# Designing a minibinder against high-potential iron-sulfur protein

The target is a high-potential iron-sulfur protein from Burkholderiales.

Target sequence: MPMPPITRRRIVQIMPLLGAGLAGAQTQSLLQESDDEAKAVAYHADAAKVDPKKHAQYAKGQTCANCGLYAPDGDKPSGGCGLFYGKDVLAKAWCNAWVKKTG

Starting binder sequence: MKKEKILKAFEELIRGSSSGEAKFMAESFAILIEAFPPSKLKKLLKIMLKNLRKNAAFSPEQQEHAKKLLRMLDEWEKEENS

Backbone model:
């Protein structure tokens, strides 16, 4: 029998801001493709533009929205990322540090 | 064993940060440690450290903890590549 994905199951969901992400909150700067740290992980603002020939780790459907490091901000098109603390990333983006969200 | 030690060392490094920030960073690093080999983890850790330093300058103690973390990943990478 395959064992359950133990380490993924223990990932506590990123705690979203409790119902107040938009009230008085300061908007964090958005990660840009031109930023050195974005380039370091091949960040693409639109996952649909990732070239699979250049990025073998990419699989169709992978976006920040379903990444384990992503902290959604309500229904906004961007949210937090644990790799880029202090910045937001687009929900439809992708980078080569993508990990499947569990739970 | 190496993963648990490295994660604990990361948690020690960020203990001086606010508790909310520390929790988010620790959970993020725990995910990365299970997902990637040490060669990639070194690159990702450097990005995380750069962003932490942007928010607050590292004390001398934090600087030494960061160096130790990078050495632990180097050692892990060498063991896997030998």
């Amino acid at each position: 029998m395959p064992m359950p994905p133990i380490t993924r199951r223990r990932i506590v969901q990123i705690m979203p801001l409790l119902g107040a992400g938009l009230a008085g909150a300061q908007t964090q700067s958005l990660l840009q493709e031109s930023d050195d740290e974005a380039k370091a992980v091949a960040y693409h603002a639109d996952a649909a533009k990732v070239d699979p020939k250049k990025h073998a780790q990419y699989a169709k459907g992978q976006t920040c929205a379903n990444c384990g490091l992503y902290a959604p901000d309500g229904d906004k098109p961007s949210g937090g990322c644990g790799l880029f603390y202090g910045k937001d990333v687009l929900a439809k983006a992708w980078c080569n540090a993508w990990v499947k969200k569990t739970g | 064993m190496k993963k648990e030690k490295i994660l604990k060392a990361f948690e020690e490094l960020i203990r001086g940060s606010s508790s909310g920030e520390a929790k988010f960073m620790a959970e993020s690093f725990a995910i990365l440690i299970e997902a990637f080999p040490p060669s990639k983890l070194k690159k990702l850790l450097k990005i995380m450290l750069k962003n932490l330093r942007k928010n607050a300058a590292f004390s001398p103690e934090q600087q030494e903890h960061a160096k130790k973390l990078l050495r632990m990943l180097d050692e892990w990478e060498k063991e896997e590549n030998s």

Nothing here is measured in a laboratory: the structures and the outcome of each trial are all computational predictions.

## Trial 1: K23V and S28I

With K23V and S28I, the binder ranks about level with the starting design, which remains the current lead. Position 23 makes no lasting contact with the target. I28, on helix 2, keeps the serine's contact with target G82 and reaches L69, but binder F24 loses target A71 and C81, so gain and loss may cancel.

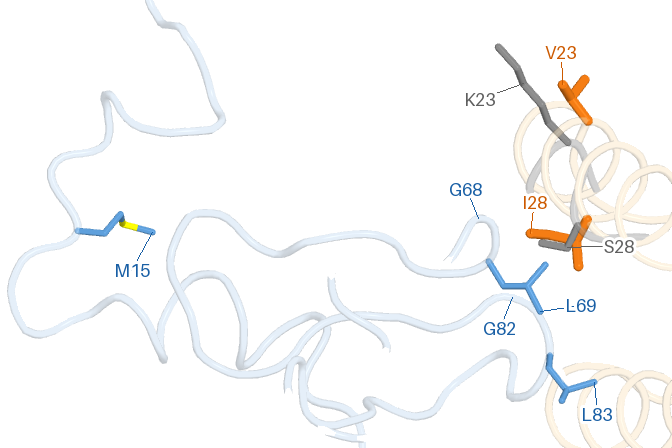
S28I and K23V near target L69 and G82, with old side chains gray, new ones orange and target residues blue. These views use one predicted model apiece and draw its polar contacts as dashes; the text counts only contacts that most of the models share.

## Trial 2: M48K

M48K lowers predicted affinity. The helix 3 methionine rests against target L83, and lysine keeps that contact while adding a hydrogen bond to the G82 backbone. Binder N51 also trades its hydrogen bond with target E37 for one to the L83 backbone. A charge beside leucine probably costs more in lost hydration than the new bonds repay.

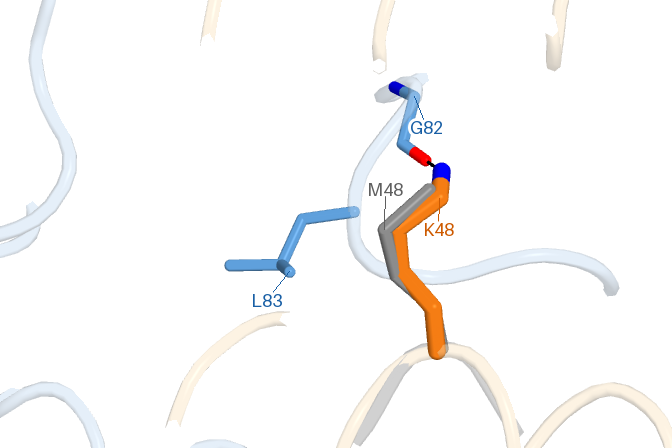
M48K beside target G82 and L83.

## Trial 3: E27L, I31R, I47F and N55Y

Together, E27L, I31R, I47F and N55Y rank below the current lead. R31 gives up isoleucine's contacts with target L69 and V99 to hydrogen-bond with the G68 backbone, while F47 leaves target L83 and F84 and touches A40. Y55 adds target G86, and position 27 stays off the interface. Lost hydrophobic contact is a plausible cause, though no substitution is isolated.

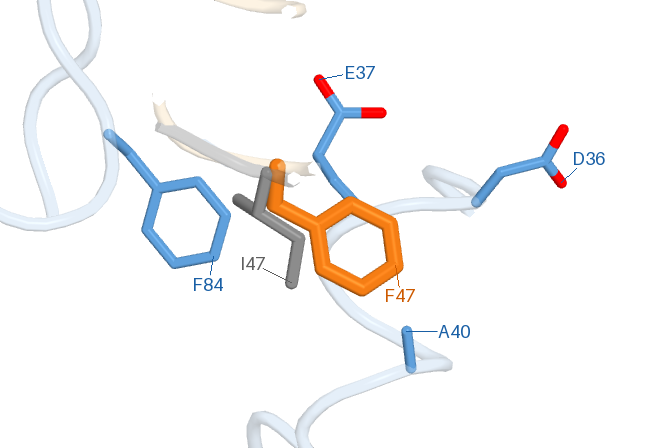
I47F near target E37, A40 and F84, with the old binder laid onto the new pose.

## Trial 4: F36H and K68E

Predicted affinity is essentially unchanged by F36H and K68E. Histidine in the binder's loop covers target A97 and V99 as phenylalanine does, and adds a hydrogen bond to the A97 backbone. A more polar ring seems acceptable here. Binder position 68, on helix 4, does not engage the target.

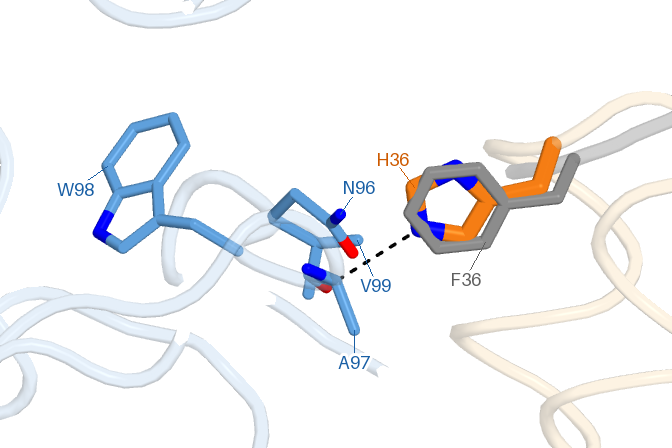
F36H beside target A97 and V99.

## Trial 5: E21P

E21P leaves the ranking about where it is. Proline cannot make glutamate's hydrogen bond to target Y85, but it still lies against that residue, and binder F24 and L52 pick up contacts. The hydrogen bond appears replaceable.

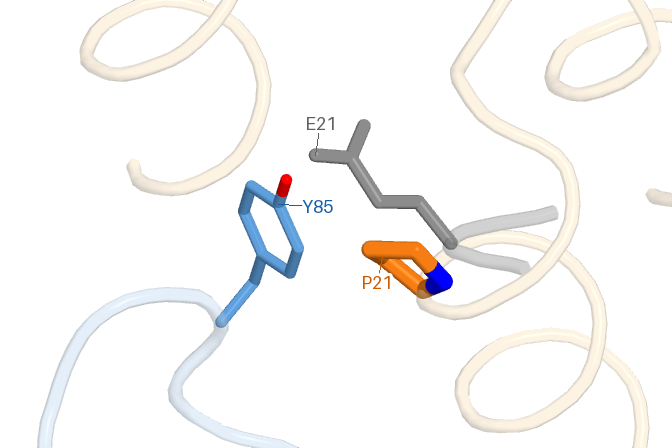
E21P beside target Y85.

## Trial 6: K40H and N55Y

By the model, a binder with K40H and N55Y is about as likely to bind as the current lead. H40 preserves lysine's hydrogen bond to the target N96 backbone and adds one to its side chain. Y55 extends from target Y85 to G86 and K87, while binder E21 loses its packing against Y85. The broader reach brings no net benefit.

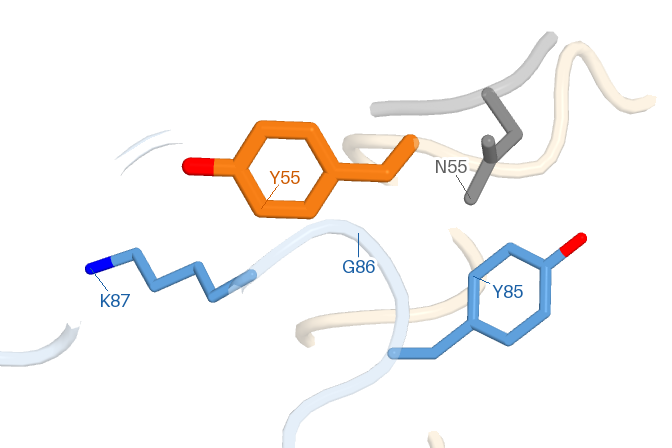
N55Y along target Y85, G86 and K87, with the old binder laid onto the new pose.

## Trial 7: S28L, A35Q, K43Y and L44W

The combination of S28L, A35Q, K43Y and L44W ranks far lower. The model cannot place this binder reliably, so its contacts cannot be read. In the current lead, S28 meets target G82 and L44 sits against L83 and A97, while A35 and K43 only graze the target. Every replacement is bulkier, which suggests crowding.

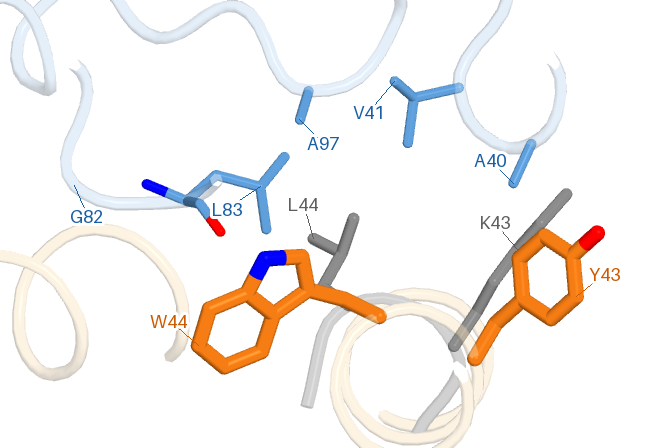
L44W and K43Y near target A40, L83 and A97, with the variant laid onto the earlier design's pose.

## Trial 8: N51R

N51R raises predicted affinity and becomes the current lead. Asparagine, on helix 3, hydrogen-bonds to target E37 and touches F84. Arginine forms a salt bridge with E37, hydrogen-bonds to the Y85 backbone and lies along F84, Y85 and K87. Its length and charged tip seem to suit this mixed acidic and aromatic surface, despite the nearby positive charge of K87.

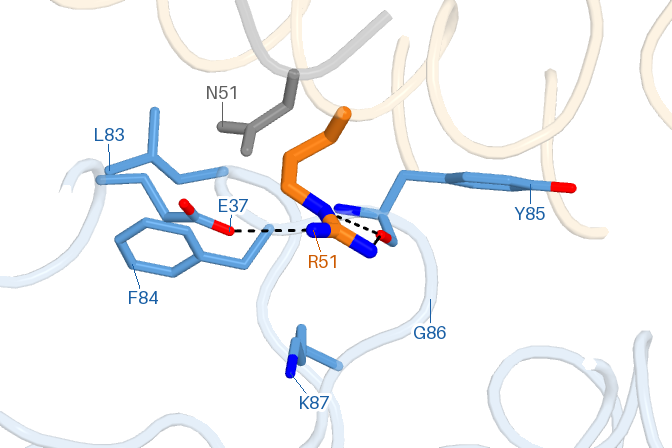
N51R among target E37, F84, Y85 and K87.

## Trial 9: K40T and R51W

Predicted affinity falls sharply with K40T and R51W. Tryptophan touches the same target residues as arginine but makes neither the E37 salt bridge nor the Y85 backbone hydrogen bond. Binder K50 takes over from K54 in pairing with E37, and T40 loses target N96. Covering the surface apparently does not replace the lost polar bonds, though either substitution may contribute.

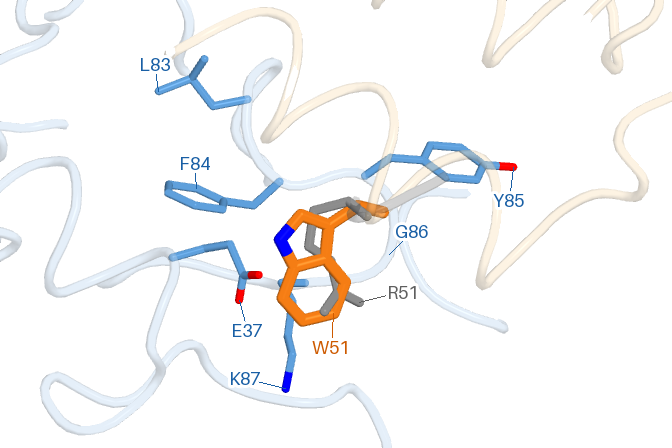
R51W among target E37, F84, Y85 and K87.

## Trial 10: F24R and F36W

The model finds the F24R and F36W variant less likely to bind. F24, on helix 2, spreads over target L69, A71 and G80 through G82, whereas arginine retains only A71. W36 keeps target A97 and V99. The lost phenyl ring is the likelier cause, since a flat nonpolar face fits well over such glycine-rich backbone.

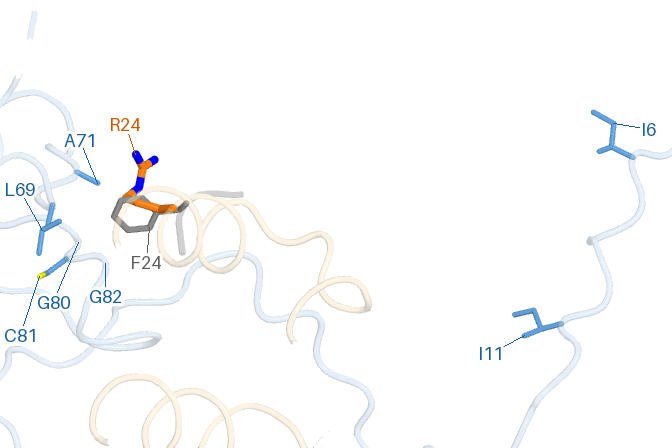
F24R near target L69, A71, G80, C81 and G82.

## Trial 11: E21Q, F24A, F36Y and K40W

A lower ranking follows E21Q, F24A, F36Y and K40W. Alanine vacates most of the F24 site, only brushing target G82, and W40 touches target N96 without lysine's hydrogen bond. Q21 and Y36 gain hydrogen bonds to the backbones of target G86 and W98, respectively. These do not make up the deficit, which again may stem from position 24.

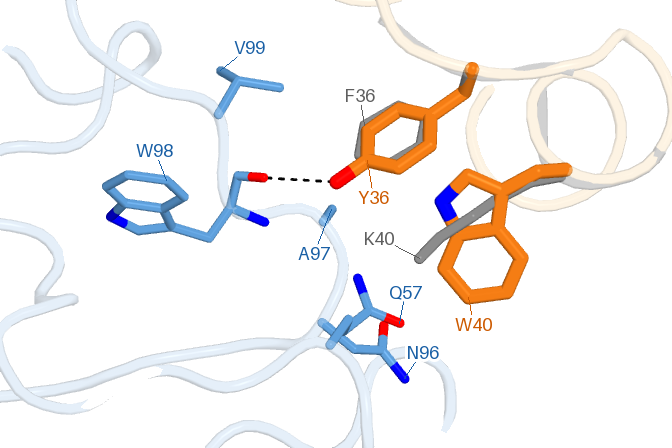
F36Y and K40W near target N96, A97, W98 and V99.

## Trial 12: F36R and K40E

F36R with K40E makes no appreciable difference to predicted affinity. R36 replaces nonpolar contact with target A97 and V99 by hydrogen bonds to the A97 and W98 backbone, while E40 lets go of target N96. Both positions appear tolerant, which points to R51W as the main liability in trial 9.

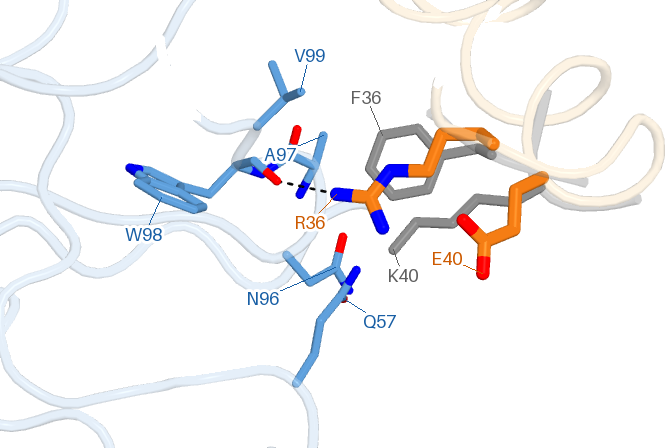
F36R and K40E near target N96, A97, W98 and V99.

## Trial 13: M25H, I31V, F36K and R51E

With M25H, I31V, F36K and R51E, the binder is much less likely to bind, by the model. E51 puts a negative charge beside target E37, turning attraction into probable repulsion. H25 adds a hydrogen bond to the target G82 backbone, V31 keeps L69 and V99, and K36 trades V99 for a bond to the W98 backbone. The charge reversal is the strongest suspect, but is not tested alone.

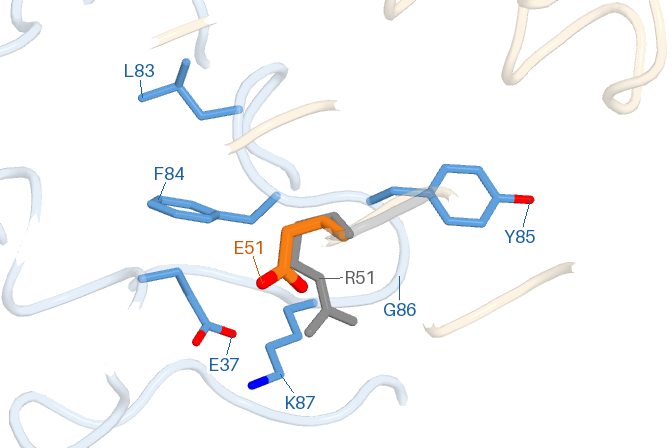
R51E among target E37, F84, Y85 and K87.

## Trial 14: M25L and I31L

The pair M25L and I31L ranks higher and is carried forward with R51. L25 meets target Y85 just as methionine does. L31 keeps target L69 and V99 and also reaches G68 and T102, perhaps because leucine branches farther from the backbone. That wider contact could explain the gain, although the substitutions cannot be separated. Binder K54 loses its salt bridge with target E37, which thus seems dispensable.

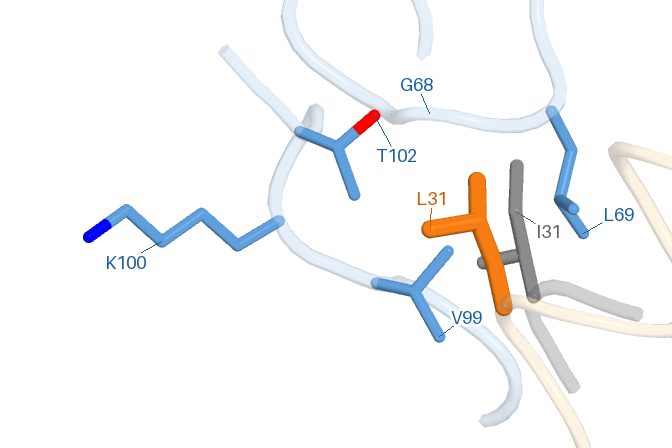
I31L among target G68, L69, V99 and T102.

## Trial 15: K50R

Predicted affinity holds steady with K50R. Neither side chain at this helix 3 position maintains contact with the target. The binder settles into a shifted position, which the contacts do not explain.

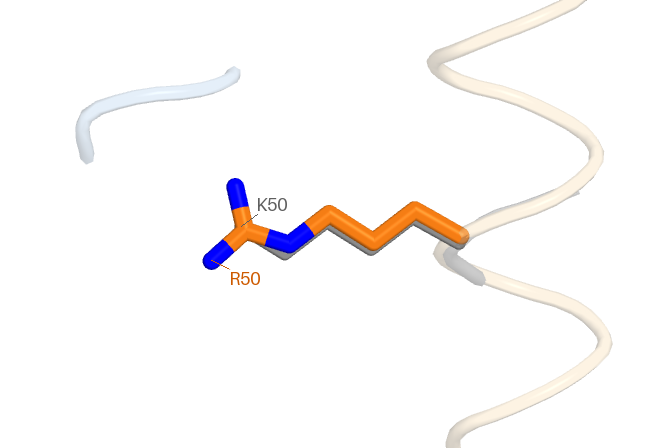
K50R, with the old binder laid onto the new pose and no target residue close enough to draw.

## Trial 16: L7F, L31K, K40F and N55T

L7F, L31K, K40F and N55T together give lower predicted affinity. K31 hydrogen-bonds to the target G68 backbone but loses L69 and T102, echoing arginine in trial 3. F40 exchanges the target N96 hydrogen bond for contact with A97, T55 only skims target Y85, and F7 stays off the interface. A charge at position 31 again looks unsuitable, though the other changes may share the cost.

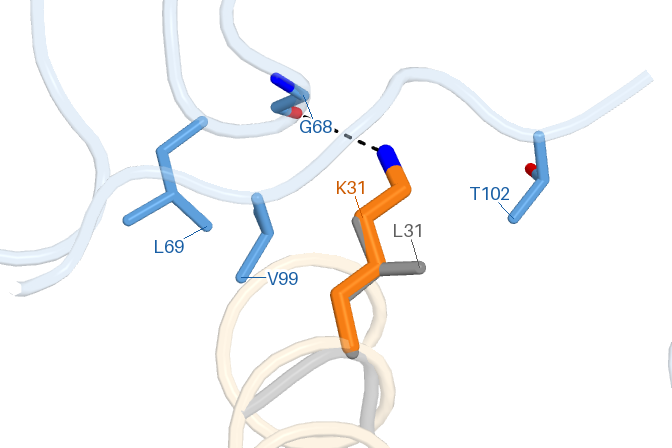
L31K near target G68, L69, V99 and T102, with the old binder laid onto the new pose.

## Trial 17: R51I

On its own, R51I ranks lower. Isoleucine touches target E37 and F84 but cannot form the salt bridge or the Y85 backbone hydrogen bond. The binder also moves, and its N55 loses target Y85. This single substitution supports the inference that position 51 needs arginine's reach and polar tip.

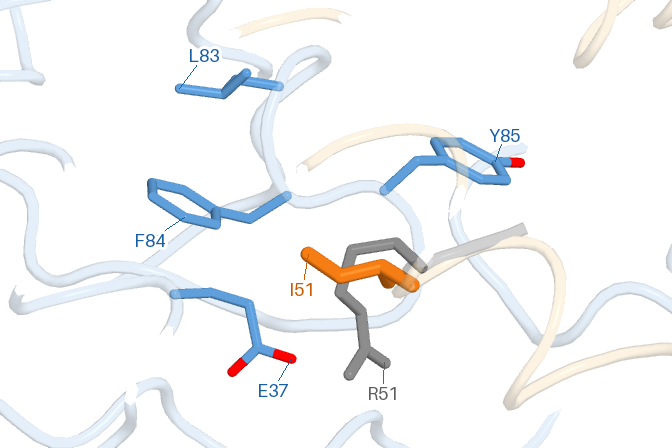
R51I near target E37, F84 and Y85, with the old binder laid onto the new pose.

## Trial 18: E4S, E21D, K43I and N55V

By the model, E4S, E21D, K43I and N55V make the binder more likely to bind, and all are kept in the current lead. D21 preserves the hydrogen bond to target Y85, and V55 offers that ring a nonpolar neighbor in place of an amide. I43 gives up a hydrogen bond to the target A40 backbone, and S4 makes no contact. Binder K40 gains a bond to the target N96 side chain, and I47 touches E37. These modest changes do not clearly explain the gain.

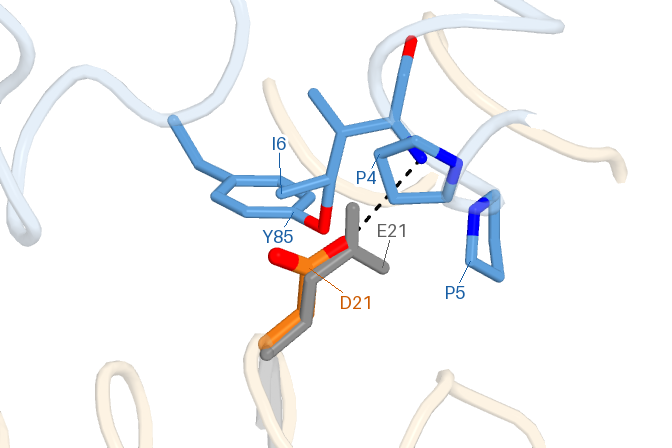
E21D near target P4, P5, I6 and Y85, with the old binder laid onto the new pose.

## Trial 19: F24M, L25M, A35Y and V55F

Predicted affinity drops with F24M, L25M, A35Y and V55F. M24 retains only target G82, losing L69, A71 and C81, and binder M25 and L52 both lose target Y85. Y35 settles against target V99 and F55 adds G86, but these gains seem insufficient. Even a hydrophobic replacement fails to reproduce the reach of F24.

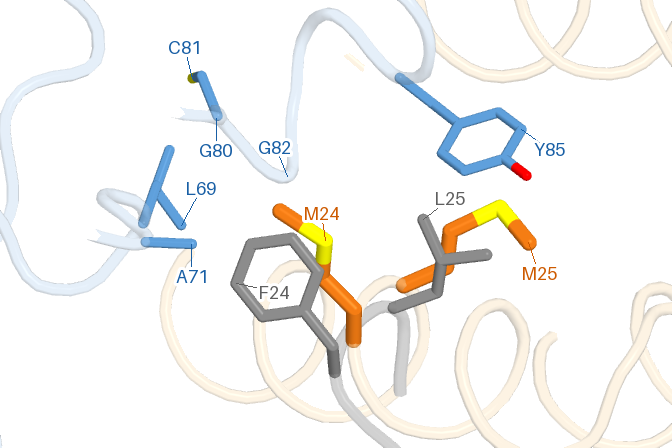
F24M and L25M near target L69, A71, C81, G82 and Y85.

## The final design

The best design comes from trial 18 and carries E4S, E21D, M25L, I31L, K43I, N51R and N55V. It ranks far above the starting binder, and its interface is predicted with confidence.

Final binder sequence: MKKSKILKAFEELIRGSSSGDAKFLAESFALLIEAFPPSKLKILLKIMLKRLRKVAAFSPEQQEHAKKLLRMLDEWEKEENS

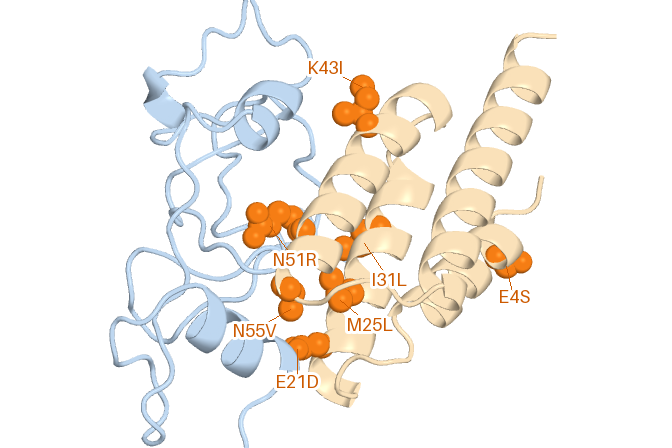
The final complex, with the target pale blue, the binder pale orange and side chains that differ from the start as orange spheres.

## What this target wants from a binder

The predictions favor arginine at binder position 51, pairing with target E37 and bonding to the Y85 backbone. This is the best-supported preference, because single substitutions test it in both directions.

On helix 2, they favor phenylalanine at 24, over target L69, A71, C81 and G82, and leucine at 31, between target L69 and V99, though this evidence comes from combined substitutions. On helix 3, nonpolar L44, I47 and M48 cover target L83 and its neighbors. Target Y85 is surrounded by binder D21, L25, L52 and V55, and larger rings at 55 bring no evident benefit. Binder positions 21, 36 and 40 accept varied chemistry.

The predictions argue against an acidic or nonpolar residue at 51, a positive charge at 31 or 48, removing the ring at 24, and enlarging 28, 35, 43 and 44 together. On this target, a new backbone hydrogen bond is seldom predicted to make up for lost hydrophobic contact.